Scientist: The target is a bacterial SprT-like domain-containing protein, with this sequence: MMRDDKWLIRELDQIWSRYFCDVAKINKVIIKFGRRARTRLGSIKKQDNGSSLILINGLLKDLNIPDFIVQATIAHELTHYAHGFSSSHERQFKYPHKGGVVSKEMQTRGLEDILYLQKKWLKENWISYLNKNYPAKPSPGRRKRKKRFIFVFR

The starting minibinder is: MNKFKHFSLEVVEKKRKKMIKELKKIFSEEKIEELVKLLDSMEETDLEAFEEAQKKIKEMFPDASKEQMFALNFLLNIVFGEKELKEAEK

Backbone model:
């Protein structure tokens, strides 16, 4: 059986209480699995109704991917929320990733070890996992762009 | 979820010792020993128990800075993770 959105909700609640207890939930935050993707593990977006939506890559429903991959992704998105990106909290930085602000925040909150586990597993396993379970499709746009690039030097 | 479940008991015990040593540099040795005794005495490690422990830490360290509270909360996570690992080995 795969992970479901109920599991994500429980993980978000635990991560929030354990590592982000100082960050008030001042608008509605929704978490769910989204579309499968080859690169992006998660995202946060503020919706028109004022809620913040955390989407977790649908590939991470697979129990063969370790729990800490998903947990570190949730903490990353919650860091954005705490910094005021896609959030009702005041923005603390001009850019969401510049200067290593997410990694530094997670390290300060005691999450550096789970970040290390995520980085290590992704480096060792992610491409192999994708090739077996979600192989890339040929890219018509990339092929067209290379052809156009060669010809359009004019 | 407690991130220390993904580590061996030996690793968690080393992190506990290191964190206690660092906290004793920031706060009094006596106050940190009192905290450790309180945390060790807690039987449950579920989310409700975790939140109760956080409340007690805030009461014990009312003047702690944000960064100091992160360090105290990290110790709480280590101690609860250690308890869960020890229970799993039974």
């Amino acid at each position: 059986m795969m992970r479901d959105d109920k599991w994500l909700i429980r993980e978000l609640d635990q991560i929030w209480s354990r590592y982000f207890c100082d960050v008030a939930k001042i608008n509605k935050v929704i978490i769910k699995f989204g579309r499968r993707a080859r690169t992006r593990l998660g995202s946060i977006k503020k919706q028109d109704n004022g809620s913040s939506l955390i989407l977790i890559n649908g590939l991470l429903k697979d129990l063969n991917i370790p729990d800490f991959i998903v947990q570190a992704t949730i903490a990353h998105e919650l860091t954005h929320y705490a910094h005021g990106f896609s959030s009702s909290h005041e923005r603390q930085f001009k850019y969401p990733h510049k200067g290593g602000v997410v990694s530094k925040e997670m390290q300060t909150r005691g999450l550096e070890d789970i970040l290390y586990l995520q980085k290590k597993w992704l480096k060792e396993n992610w491409i192999s996992y994708l090739n077996k379970n979600y192989p890339a499709k040929p890219s018509p746009g990339r092929r067209k762009r290379k052809k156009r690039f060669i010809f359009v030097f004019r | 979820m407690n991130k220390f479940k993904h580590f061996s008991l030996e690793v968690v015990e080393k992190k506990r010792k290191k964190m206690i040593k660092e906290l004793k540099k920031i706060f009094s040795e006596e106050k940190i020993e009192e905290l450790v005794k309180l945390l060790d005495s807690m039987e449950e490690t579920d989310l409700e128990a975790f939140e109760e422990a956080q409340k007690k830490i805030k009461e014990m360290f009312p003047d702690a800075s944000k960064e100091q509270m992160f360090a105290l909360n990290f110790l709480l996570n280590i101690v609860f993770g250690e308890k869960e690992l020890k229970e799993a080995e039974k």

Colleague: All structures and binding effects here are model predictions, so experiments might show something different.

Scientist: The first trial is K56->I, in the binder's helix 3, where the lysine has no lasting contact with the target. Is it expected to increase affinity?

Colleague: No; a large decrease is expected, and the variant can't be placed reliably on the target. The contacts don't explain this. A beta-branched, hydrophobic side chain may suit that part of the helix poorly. The starting design remains the running best.

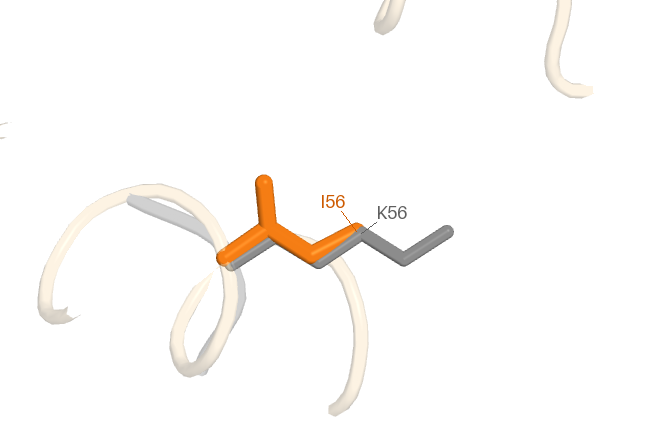
K56->I is overlaid on the earlier pose, with the old side chain gray and the new one orange; target residues, blue in close-ups, are too distant to appear here. Here and below, any dashes link polar atoms that lie close in one sampled model; only those that persist from model to model count as bonds in the text.

Scientist: Binder E67, in helix 4, only grazes target T108. Does E67->R impair binding?

Colleague: Yes, predicted binding is impaired, so we keep E67. No dependable bound arrangement emerges. Such a marginal contact explains little, though reversing the charge could be unfavorable near target R109.

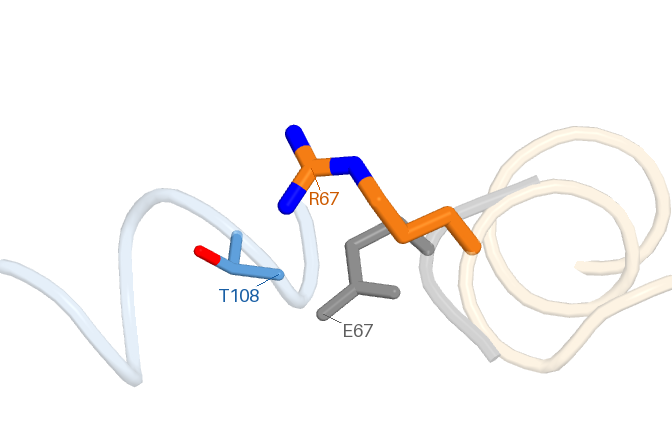
E67->R is shown with target T108.

Scientist: Next door, binder K66 forms a salt bridge with target D22 and lies near the like charge of target R109. Does K66->E outperform the running best?

Colleague: No, it is predicted to underperform badly, with no trustworthy pose, and K66 stays. Glutamate might complement the arginine, but it also puts a negative charge beside target D22. That repulsion may dominate.

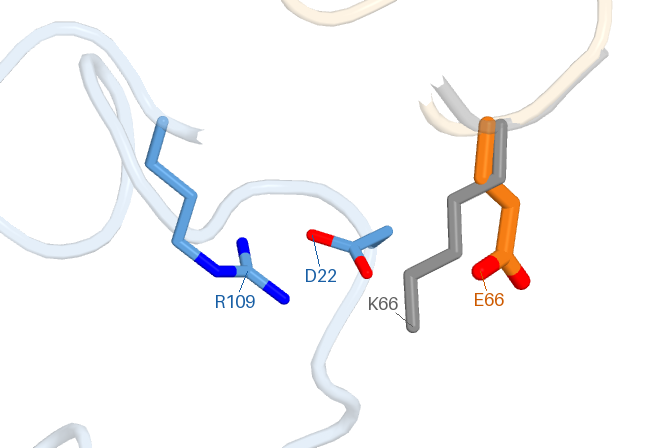
K66->E is overlaid on the earlier pose, with target D22 and R109.

Scientist: Binder N77, also in helix 4, hydrogen-bonds to target Y19 and the backbone of target R18, and rests against that tyrosine. If N77->E were built, would it beat the running best?

Colleague: Probably not; it is predicted to fall far short, so N77 stays. The variant's placement is uncertain. Asparagine's amide can donate a hydrogen bond to a backbone carbonyl, whereas the longer, charged glutamate cannot, which plausibly accounts for the loss.

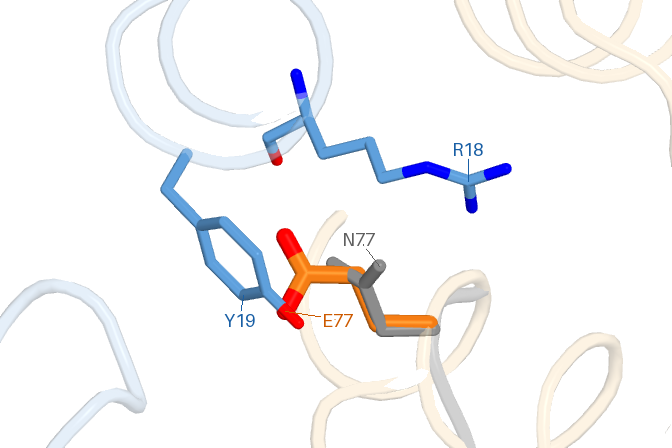
N77->E is overlaid on the earlier pose, with target R18 and Y19.

Scientist: In the binder's N-terminal loop, K3 hydrogen-bonds to the backbone of target G110 and leans on target I114. Should we expect K3->A to increase affinity?

Colleague: No; a large decrease is expected, without a convincing bound pose, and the mutation is dropped. Lysine has a long hydrocarbon stem beneath its charged tip. Alanine is probably too short to replace that stem against target I114.

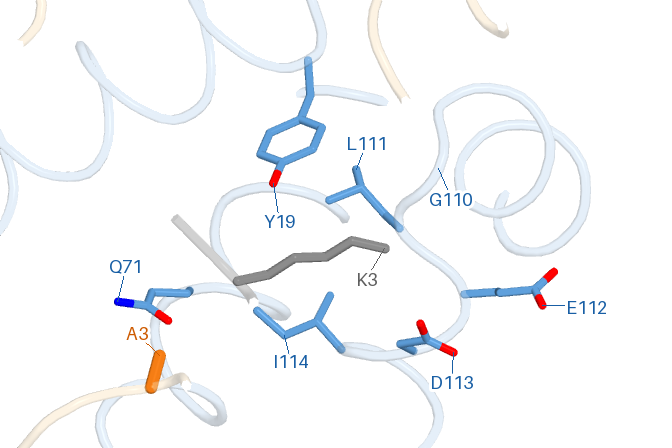
K3->A is overlaid on the earlier pose, with target residues including Y19, G110, D113 and I114.

Scientist: Back in helix 4, binder F70 lies against target D22, T108 and R109. Does F70->H impair binding?

Colleague: No, it greatly improves predicted binding and becomes the running best. H70 still meets target T108 and R109, but leaves D22. Elsewhere, binder H6 gains a hydrogen bond to target D67, while binder M1 loses its backbone hydrogen bond to target R18 and binder K66 loses its salt bridge with target D22. A polar ring likely suits these charged surroundings better than phenylalanine, though the distant shifts may contribute.

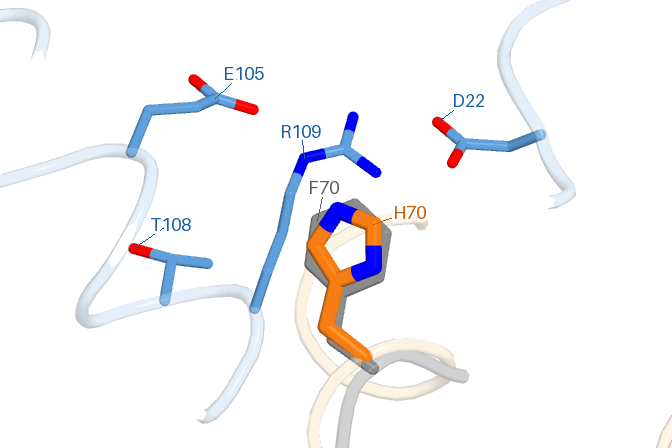
F70->H is shown with target D22, E105, T108 and R109.

Scientist: One helical turn along, binder F74 touches target G110. Does adding F74->K outperform the running best?

Colleague: Yes, by a wide predicted margin, and it is carried forward. K74 hydrogen-bonds to the backbone of target Q107 and lies along T108, R109 and G110. Binder K3 also picks up contact with target D113. A target helix ends here, and its exposed backbone groups probably favor a polar neighbor over a hydrophobic ring.

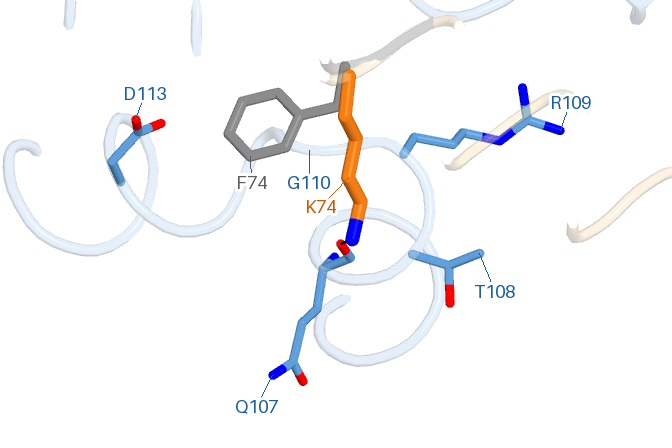
F74->K is shown with target Q107, T108, R109, G110 and D113.

Scientist: In this running best, the binder's loop residue M1 makes backbone hydrogen bonds to target Q14 and R18, and nestles among target I15, Y19, Q71 and I114. Would M1->Q, if built, bind better?

Colleague: Probably not; the prediction puts it far behind, so we retain M1. Q1 only skims target E11, Q14 and Q71, and binder K3 loses a salt bridge with target D113. Glutamine is similar to methionine in size, but its amide seems a poor match for this largely hydrophobic patch.

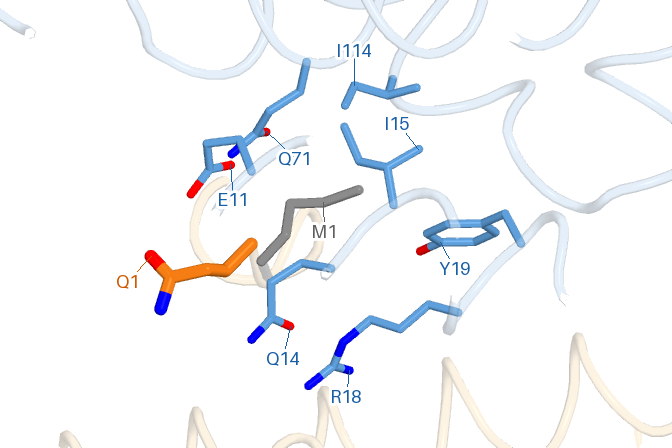
M1->Q is shown with target residues including Q14, I15, Y19, Q71 and I114.

Scientist: Is M1->H, replacing the same methionine on that patch, expected to increase affinity?

Colleague: No; a decrease is expected, and M1 stays again. H1 hydrogen-bonds to target E11 and Q71 and rests against Q14 and Q71, while binder K3 loses its packing against target D113. The new polar contacts apparently don't repay the loss of methionine's hydrophobic ones.

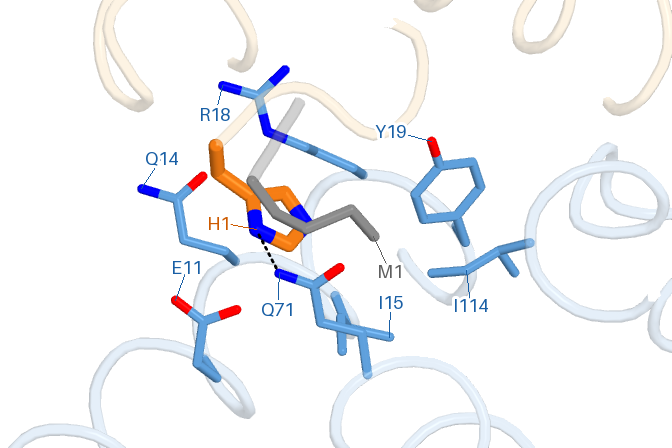
M1->H is shown with target residues including E11, Q14, I15 and Q71.

Scientist: Binder F50, in helix 3, sits against target R18. Does F50->D impair binding?

Colleague: Yes, modelled binding is severely impaired, with no reliable placement, so F50 is kept. Aspartate might look like a natural partner for arginine, but an aromatic ring offers a broad surface for that long side chain to lie on. A short carboxylate probably cannot replace it.

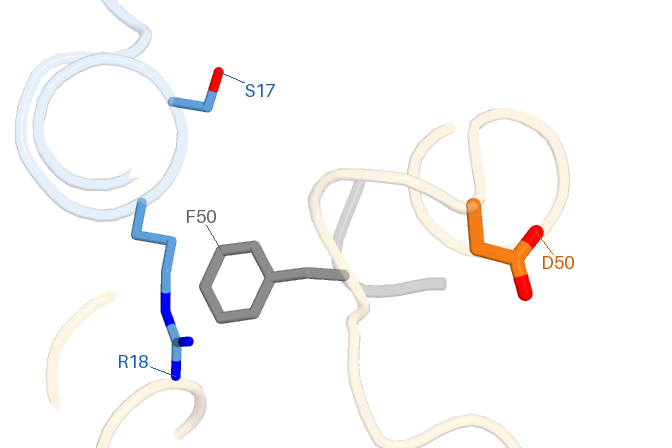
F50->D is overlaid on the earlier pose, with target S17 and R18.

Scientist: Binder K74 has its hydrogen bond to the target's Q107 backbone and contacts from T108 through G110. Does K74->L outperform the running best?

Colleague: No, it is predicted to underperform by a lot and is set aside. L74 touches only target G110, as phenylalanine did. Binder K3 gains contact with target L111, and binder L47 loses contact with target Q14. This supports the inference that hydrophobic side chains suit this helix end poorly.

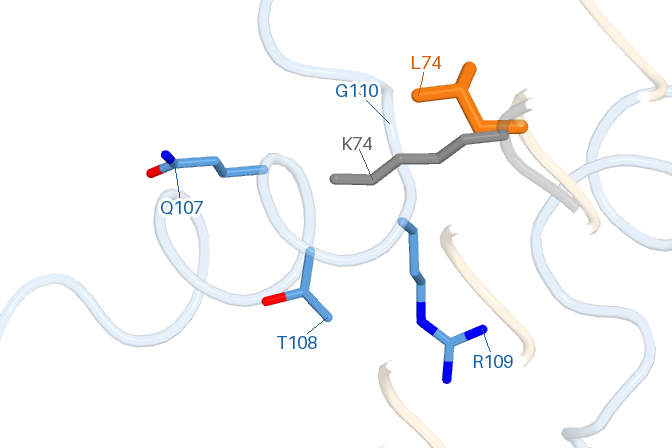
K74->L is shown with target Q107, T108, R109 and G110.

Scientist: Suppose K74->T were built, replacing that same lysine beside target Q107 through G110. Would it beat the running best?

Colleague: Probably not; they are predicted to be about even, and K74 stays. T74 merely brushes target R109 and G110, so lysine's charge and hydrogen bond appear dispensable. What may matter more is keeping a bulky hydrophobic group off this polar backbone.

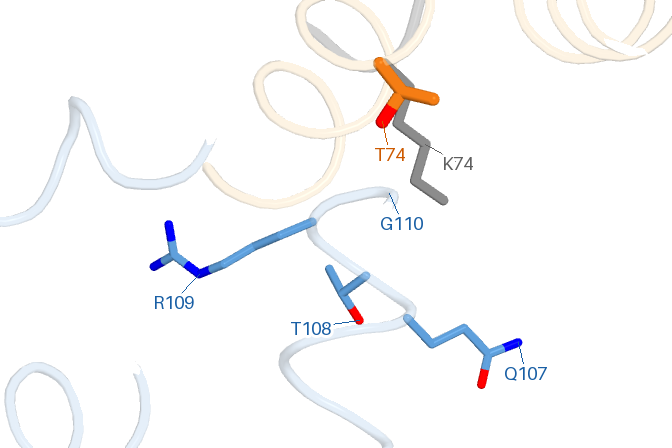
K74->T is shown with target Q107, T108, R109 and G110.

Scientist: Binder K3 now contacts target Y19, D113 and I114, with a salt bridge to D113 and a hydrogen bond to the G110 backbone. Is K3->L expected to increase affinity?

Colleague: Yes, an increase is expected, making this the running best. L3 gives up those polar bonds and settles against target Y19, Q71 and I114. Binder M1 shifts its packing from target Y19 and Q71 to E11 and Q14, losing its backbone hydrogen bond to Q14. Binder T45 gains a backbone hydrogen bond to target R18. Taken with the alanine result, this suggests position 3 needs hydrophobic bulk more than charge.

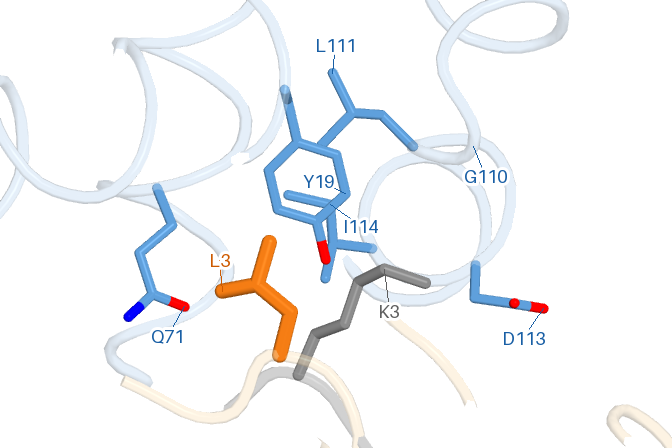
K3->L is shown with target residues including Y19, Q71, G110, D113 and I114.

Scientist: Binder L47, in helix 3, rests on target Q14 and S17. Does L47->E impair binding?

Colleague: No; predicted binding is about unchanged, and L47 is retained. E47 hydrogen-bonds to target S17 and forms a salt bridge with target R18. Binder M1 gains a backbone hydrogen bond to that arginine but leaves target E11, and binder Q54 loses contact with target C21. The gains may simply offset the lost packing and the cost of stripping water from a carboxylate.

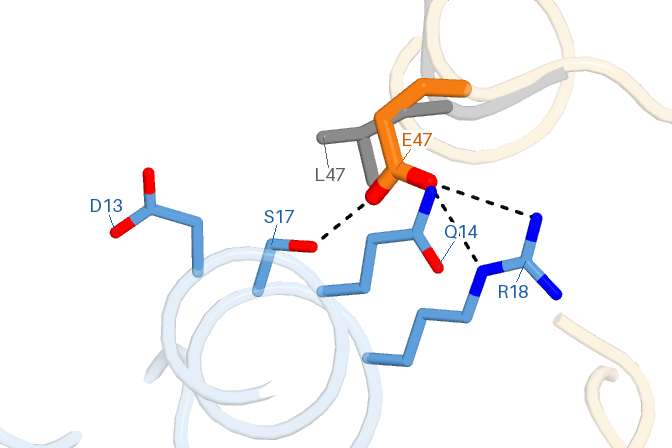
L47->E is shown with target D13, Q14, S17 and R18.

Scientist: In helix 4, binder N73 hydrogen-bonds to the backbone of target R18. Does N73->T outperform the running best?

Colleague: No, they are predicted to perform alike, so N73 stays. T73 hardly reaches target R18. Binder L47 also loses contact with target Q14, and binder Q54 loses its hydrogen bond to the target's S17 backbone. These interactions seem to add little net benefit, perhaps because water can satisfy the freed polar groups.

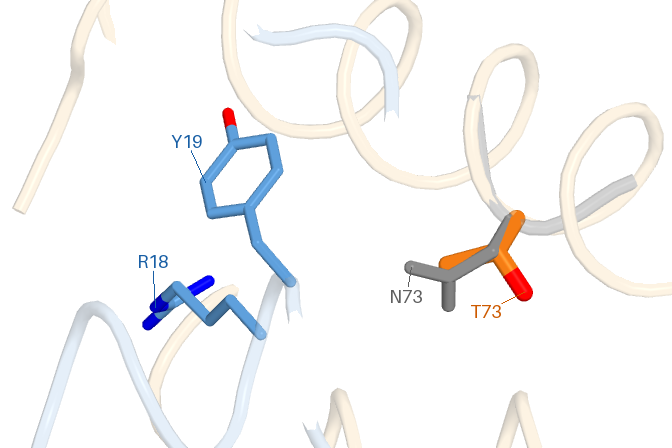
N73->T is shown with target R18 and Y19.

Scientist: Binder H70 lies against target T108 and R109. Assuming H70->R were built, would it beat the running best?

Colleague: Probably not; their computed binding is roughly level, and we keep H70. R70 forms salt bridges with target D22 and E105, but presses against the like-charged target R109. Binder K66 is no longer close to that arginine, and binder K74 loses contact with target T108. Attraction and repulsion may cancel, leaving either polar residue acceptable.

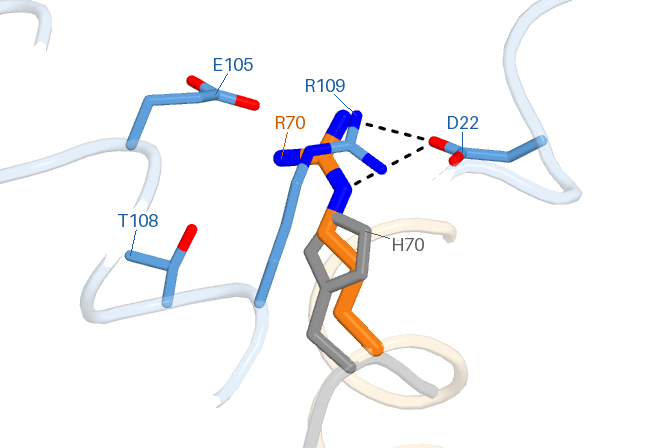
H70->R is shown with target D22, E105, T108 and R109.

Scientist: Which design ranks highest overall?

Colleague: The one carrying K3->L + F70->H + F74->K. It is predicted to bind far better than the start, and its interface is modelled with confidence. Its sequence is: MNLFKHFSLEVVEKKRKKMIKELKKIFSEEKIEELVKLLDSMEETDLEAFEEAQKKIKEMFPDASKEQMHALNKLLNIVFGEKELKEAEK

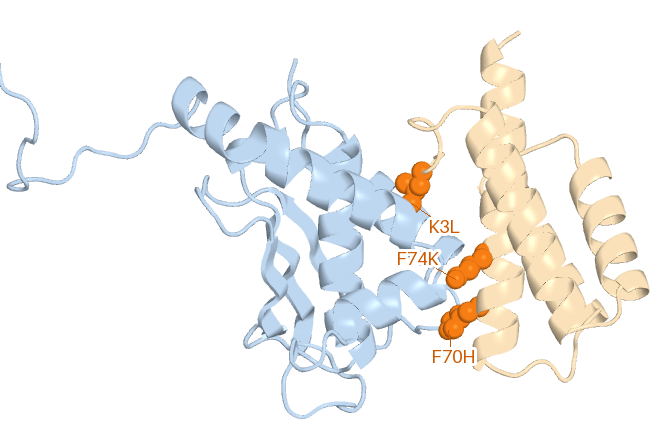
The whole final complex is shown with the target pale blue, the binder pale orange and the side chains that differ from the start as orange spheres.

Scientist: What does this target want from a binder?

Colleague: The predictions favor sizeable hydrophobic side chains in the binder's N-terminal loop: methionine at 1 against target I15, and leucine at 3 against target Y19 and I114. Around target R18 and Y19, they favor an aromatic ring at binder position 50 and asparagine's amide at 77, though each was compared only with an acidic replacement. Facing target Q107 through G110, they favor polar residues: histidine or arginine at binder position 70, and lysine or threonine at 74. Binder positions 47 and 73 tolerate the alternatives tried.

On the binder, they argue against polar replacements at 1, a tiny side chain at 3, bulky hydrophobic groups at 70 and 74, and acids at 50, 66 and 77. Isoleucine at 56 and arginine at 67 are also disfavored, although the original residues make little or no contact with the target. Overall, matching each patch's hydrophobic or polar character does more for predicted binding than adding salt bridges.